# A nanobody against a ComEA family DNA-binding protein

The target is a ComEA family DNA-binding protein from Aliamphritea.

Target sequence: MYIWKYLQTVLISFFLIASAFTSAGNHQLDINTASAVQFAEHLNGVGAKKATAIVAYREQLGGFTDLEQLKDVKGIGEGIFAKNRDRIMLSLPAAPASGPEMKPEAESEPAS

Starting nanobody, numbered sequentially along the chain: QVKLEESGGGLVQAGRSLRLSCAASEHFSSIFQMGWFRQAPGKERESVAVIKMESGSTSYADSVKGRFTISRDNAKKTLYLQMNSLKPEDTAVYYCAAIPKDSRSRASWGQGTQVTVSS

All structures and outcomes here come from computational prediction, with nothing measured in the laboratory.

## Trial 1: Phe32→Tyr/Arg104→Leu

In the starting nanobody, the first reference, Phe32 of CDR1 rests on target Ser91. Arg104 of CDR3 lies against target Met89 and shares a backbone hydrogen bond with Leu90. The variant comes out behind in the prediction.

Leu104 keeps both contacts, and Tyr32 reaches target Met89 as well as Ser91. Binder Val50 and Asp62 also gain contacts, so the contacts alone do not explain the setback.

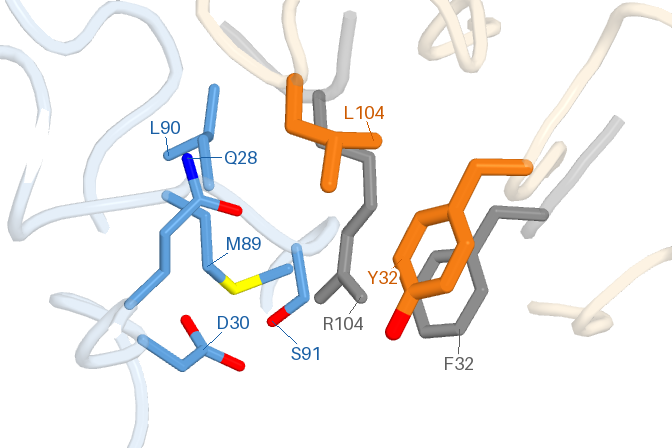
Arg104→Leu and Phe32→Tyr near target Asp30 and Met89 to Ser91, with old side chains gray, new ones orange and target residues blue. These views use one predicted model apiece and draw its polar contacts as dashes; the text follows the consensus of the predictions, so the two can differ.

## Trial 2: Arg106→Lys/Ala107→Pro

In CDR3, Arg106 leans on target Asp66, and Ala107 pairs its backbone with that of target Thr65. These substitutions are expected to hurt badly, and no reliable binding mode emerges. Proline lacks an amide hydrogen and may break the backbone pairing, although its effect is not isolated.

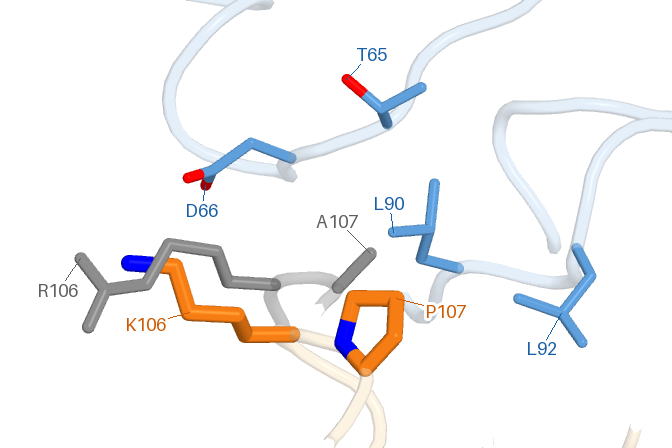
Ala107→Pro and Arg106→Lys with target Thr65, Asp66, Leu90 and Leu92.

## Trial 3: Ser59→Arg/Arg104→Tyr

Ser59 of CDR2 only grazes target Ala95, while binder Arg104 engages target Met89 and Leu90. The pair is predicted to be very harmful. The nanobody cannot be placed with confidence, and either the new bulk at position 59 or the loss of arginine at 104 could be responsible.

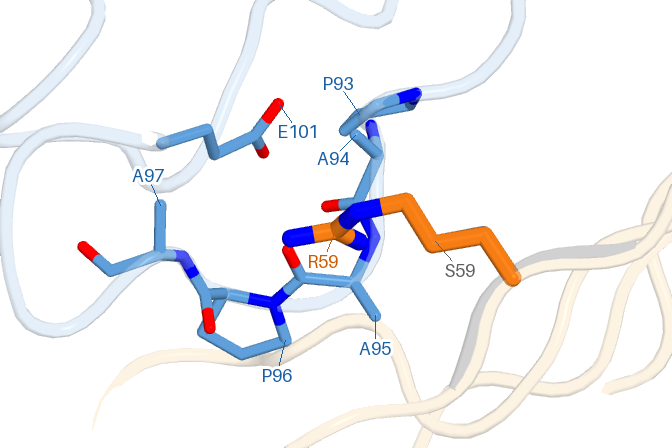
Ser59→Arg, overlaid on the reference pose, beside target Pro93 to Ala97.

## Trial 4: Ile99→Met/Ala107→Tyr

Ile99 of CDR3 covers target Leu90, Ser91 and Leu92, and binder Ala107 bonds to the backbone of target Thr65. This variant falls far behind in the prediction, with no dependable pose. A tyrosine ring may be too large where two backbones meet, but the trial cannot separate the substitutions.

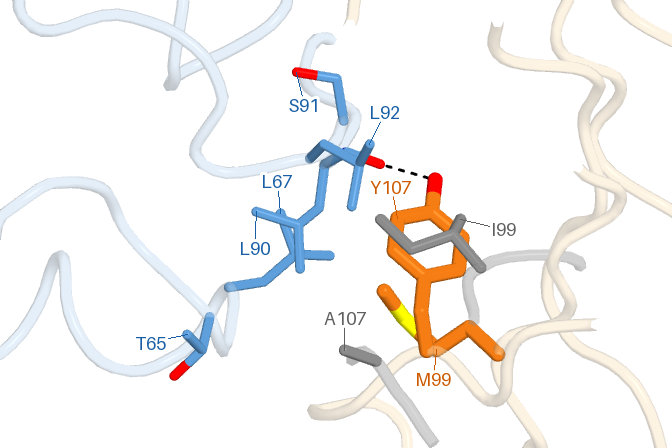
Ala107→Tyr and Ile99→Met among target Thr65, Leu67 and Leu90 to Leu92.

## Trial 5: Asp102→Tyr/Arg106→Lys

Both positions lie in CDR3, where Asp102 has no lasting contact with the target and Arg106 touches target Asp66. The combination is predicted to be helpful and becomes the reference.

Lys106 stays against target Asp66 and adds a salt bridge to it, while binder Val50 meets target Leu92. Tyr102 finds no steady partner. Better charge pairing is a plausible cause, though removing the negative charge at 102 may also matter.

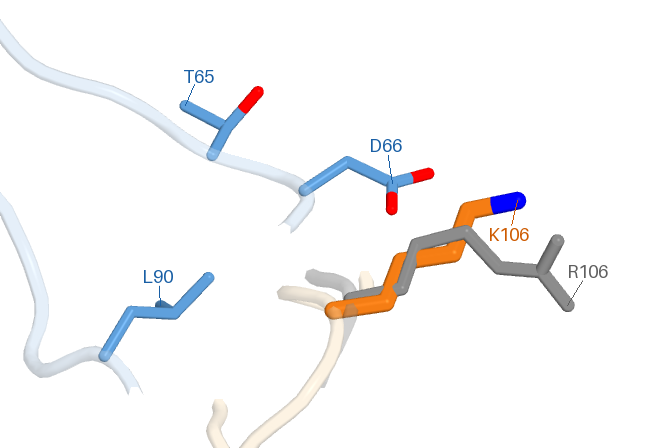
Arg106→Lys beside target Thr65, Asp66 and Leu90.

## Trial 6: Arg104→Tyr

In the new reference, binder Arg104 forms a salt bridge with target Asp30, lies on Met89, and hydrogen-bonds to the Leu90 backbone through both its main chain and its side chain. Tyrosine here is expected to hurt greatly.

Tyr104 preserves the packing and the main-chain bond but loses the salt bridge and the second hydrogen bond. This suggests that the position needs arginine's charged, hydrogen-donating tip, for which a neutral ring is a poor substitute.

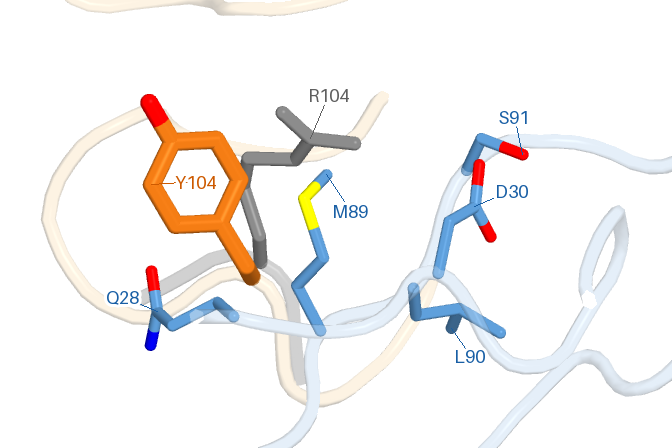
Arg104→Tyr with target Gln28, Asp30, Met89 and Leu90.

## Trial 7: Gln33→Arg/Ala97→Asp

Gln33 of CDR1 and Ala97 of CDR3 both touch target Leu92, and Gln33 also hydrogen-bonds to its backbone. The prediction puts this variant far behind and leaves its placement uncertain. Two charges around a hydrophobic leucine are probably costly to bury, though either substitution might be enough to cause the loss.

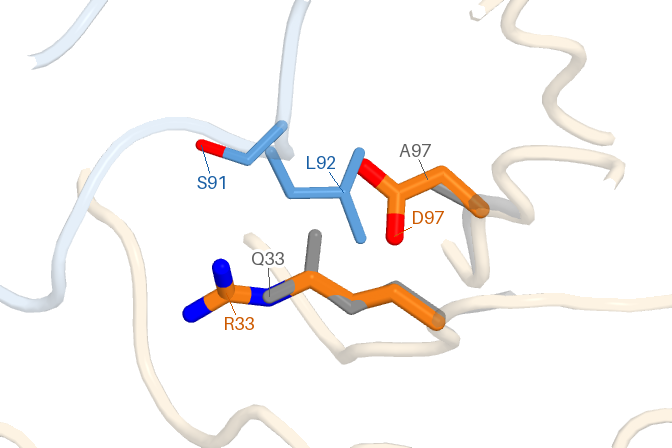
Gln33→Arg and Ala97→Asp, overlaid on the reference pose, near target Ser91 and Leu92.

## Trial 8: Ile99→Phe/Ser105→Asn

Binder Ile99 spans target Leu90 to Leu92, while Ser105 of CDR3 sits against target Leu67 and pairs with its backbone. Together the substitutions are predicted to be severely harmful. No convincing complex is found. Both side chains grow, so crowding at one or both sites is a possible reason.

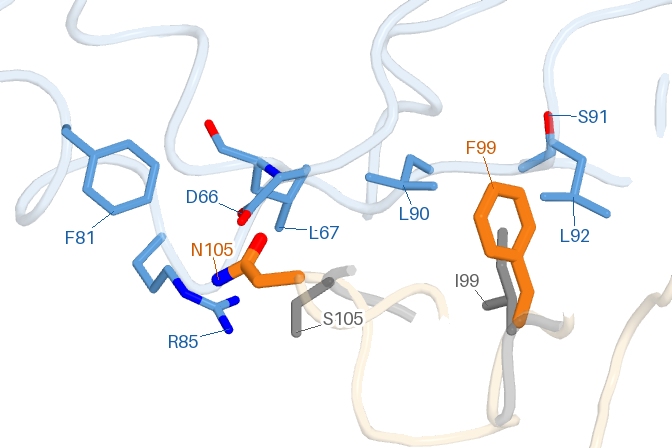
Ile99→Phe and Ser105→Asn, overlaid on the reference pose, among target Leu67, Phe81, Arg85 and Leu90 to Leu92.

## Trial 9: Ser59→Gly/Ile99→Met/Ser105→Thr/Lys106→Arg

On the binder, Ser59 brushes target Ala95, Ile99 covers target Leu90 to Leu92, Ser105 holds target Leu67, and Lys106 pairs with target Asp66. The variant comes out ahead in the prediction, and all four substitutions pass into the reference.

Met99 touches the two target leucines but no longer Ser91. Thr105 keeps serine's contacts, the restored Arg106 retains the salt bridge, and Gly59 remains peripheral. Binder Arg104 gains packing against target Leu90. A flexible methionine and threonine's extra methyl group may suit this leucine-rich surface, but no single substitution can take the credit.

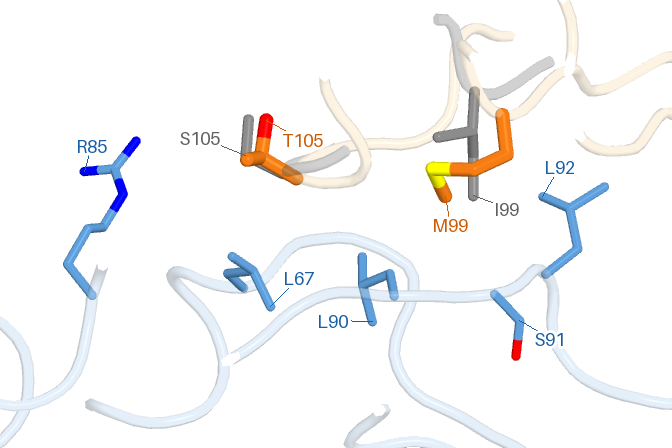
Ser105→Thr and Ile99→Met with target Leu67, Arg85 and Leu90 to Leu92.

## Trial 10: Phe32→Leu/Gly35→Asn/Arg104→Val/Arg106→Ser

In CDR1, Phe32 and Gly35 make only glancing contact with target Ser91 and Leu92, respectively. Binder Arg104 and Arg106 form the salt bridges to target Asp30 and Asp66. This set is expected to hurt severely, and it yields no trustworthy pose. Removing both positive charges is the likeliest cause, although the CDR1 substitutions may contribute.

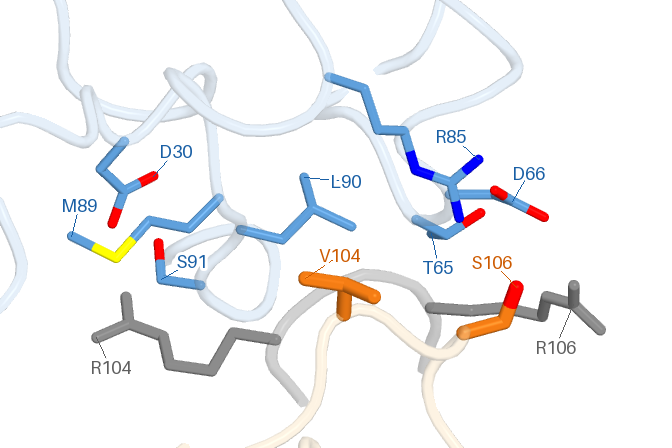
Arg104→Val and Arg106→Ser, overlaid on the reference pose, near target Asp30, Asp66, Met89 and Leu90.

## Trial 11: Ser55→Asn/Gly59→Phe/Thr105→Leu/Arg106→Asp

In CDR2, Ser55 has no steady partner and Gly59 skims target Ala95 and Ser98. Binder Thr105 and Arg106 engage target Leu67 and Asp66. The result lies far behind in the prediction, with no clear binding mode. An aspartate at 106 would probably repel target Asp66, and the larger residues at 59 and 105 could add strain.

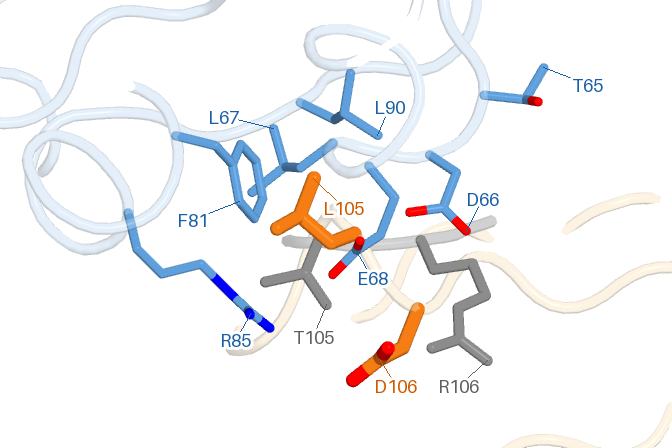
Thr105→Leu and Arg106→Asp, overlaid on the reference pose, beside target Asp66, Leu67 and Glu68.

## Trial 12: Ser55→Asp/Thr105→Ser

Binder Ser55 makes no consistent contact, whereas Thr105 both touches target Leu67 and bonds to its backbone. The substitutions are predicted to be very harmful.

The nanobody shifts, leaving Ser105 without its hold on target Leu67 and only just reaching Thr65 and Asp66. Binder Ser47, Ala61 and Arg104 lose packing against target Ala95, Pro96 and Leu90, respectively. Threonine may steady the loop, yet serine holds the same backbone bond in earlier references. The new charge at 55 may therefore matter too, despite having no steady contact.

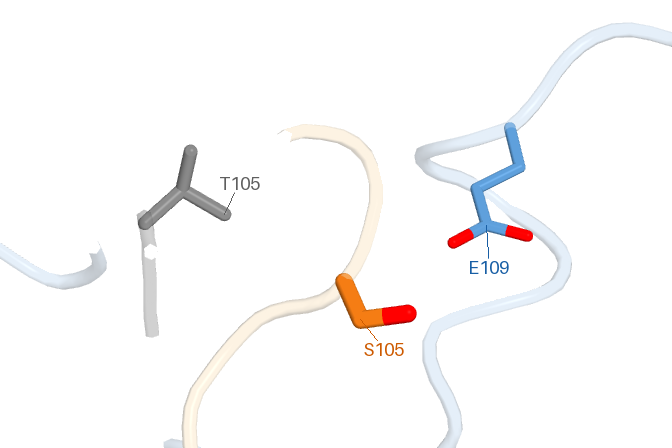
Thr105→Ser, with the reference binder overlaid on the new pose, near target Glu109.

## Trial 13: Arg104→Leu

Binder Arg104 bridges to target Asp30, lies against Met89 and Leu90, and bonds to the Leu90 backbone. Leucine alone comes out far behind in the prediction, and the complex is no longer well defined. As with tyrosine, the likely reason is that hydrophobic contact cannot replace arginine's polar interactions.

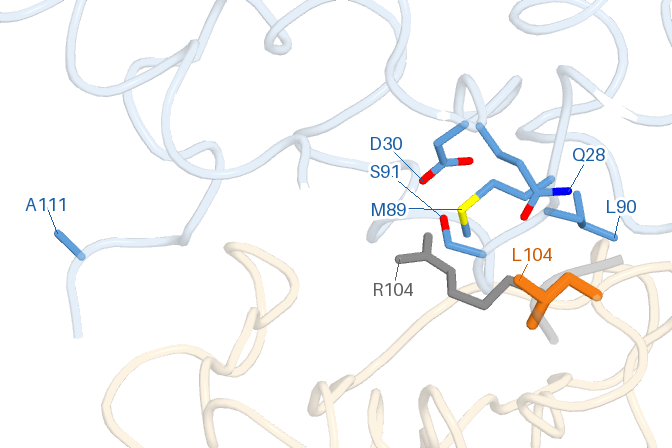
Arg104→Leu with target Gln28, Asp30, Met89 and Leu90.

## Trial 14: Ala97→Leu/Arg106→His

Binder Ala97 touches target Leu92, and binder Arg106 is salt-bridged to target Asp66. Replacing both is expected to hurt a great deal, and no credible pose results. Leucine may overfill the space at 97, while histidine, shorter and mostly neutral, is probably a poorer partner for aspartate.

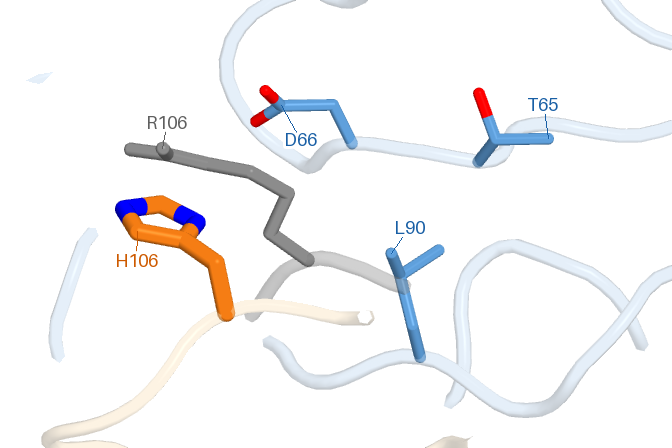
Arg106→His, overlaid on the reference pose, beside target Thr65, Asp66 and Leu90.

## Trial 15: Ala107→Val

Binder Ala107 contributes only its backbone hydrogen bond with target Thr65. Valine is predicted to be helpful and joins the reference.

Val107 keeps that bond and adds side-chain contact with target Thr65 and Leu92, although binder Ala97 loses touch with that leucine. The small branched side chain appears to fill a gap between two target segments without disturbing the backbone pairing, which proline and tyrosine may be unable to do.

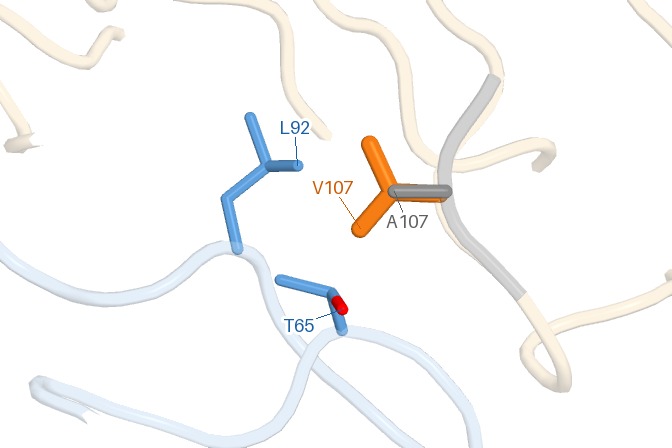
Ala107→Val with target Thr65 and Leu92.

## Trial 16: Arg104→Tyr

With Val107 in place, binder Arg104 still links target Asp30, Met89 and Leu90. The prediction places the tyrosine variant far behind.

The pose moves and Tyr104 has no stable contact. Binder Gln33 also parts from target Ser91, and binder Ser47 loses its hydrogen bond to target Pro93. These wider losses suggest that the arginine helps to position the whole nanobody.

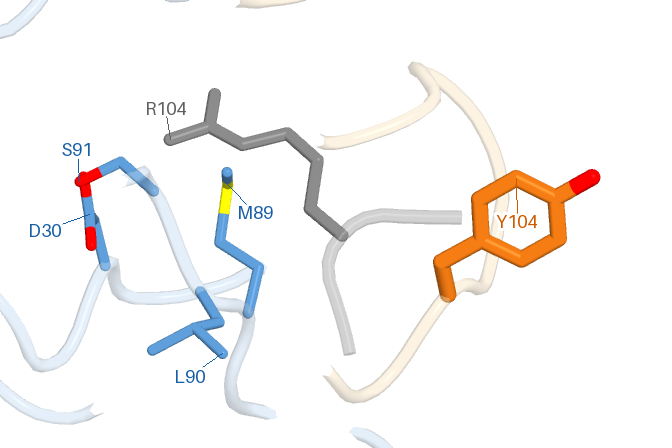
Arg104→Tyr near target Asp30, Met89, Leu90 and Ser91.

## The final design and what the target wants

The best design is that of trial 15, which comes out far ahead of the start in the prediction and has a confidently modelled interface. It carries Ser59→Gly/Ile99→Met/Asp102→Tyr/Ser105→Thr/Ala107→Val, with position 106 back at its original arginine.

Final sequence: QVKLEESGGGLVQAGRSLRLSCAASEHFSSIFQMGWFRQAPGKERESVAVIKMESGSTGYADSVKGRFTISRDNAKKTLYLQMNSLKPEDTAVYYCAAMPKYSRTRVSWGQGTQVTVSS

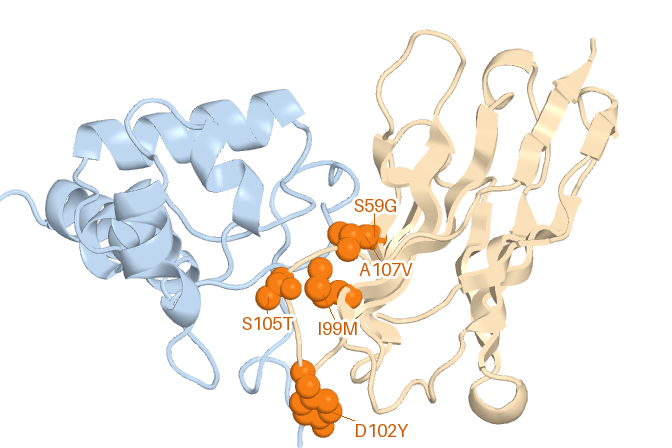
The final complex, with the target pale blue, the binder pale orange and side chains that differ from the start as orange spheres.

The predictions favor a CDR3 whose backbone, at positions 104, 105 and 107, pairs with target Leu90, Leu67 and Thr65, respectively. The clearest side-chain preference is arginine at 104, facing target Asp30, since every variant that replaces it falls behind. Position 106 does best with arginine or lysine beside target Asp66, although the final model shows packing there without a salt bridge. Valine is favored at 107. Threonine at 105 and methionine at 99 appear to suit the target's leucines, but their support comes only from combined substitutions.

Outside CDR3, binder Gln33 and Val50 meet target Leu92. Framework Phe37 and Ser47 hold target Pro93, with Ser47 also bonding to target Ala95, and framework Trp109 rests on target Thr65.

The predictions argue most firmly against giving up Arg104. Less certainly, because these changes come in combinations, they disfavor a neutral or acidic residue at 106, proline or a large ring at 107, extra bulk at 97, phenylalanine at 99, anything larger than threonine at 105, and new charges around target Leu92.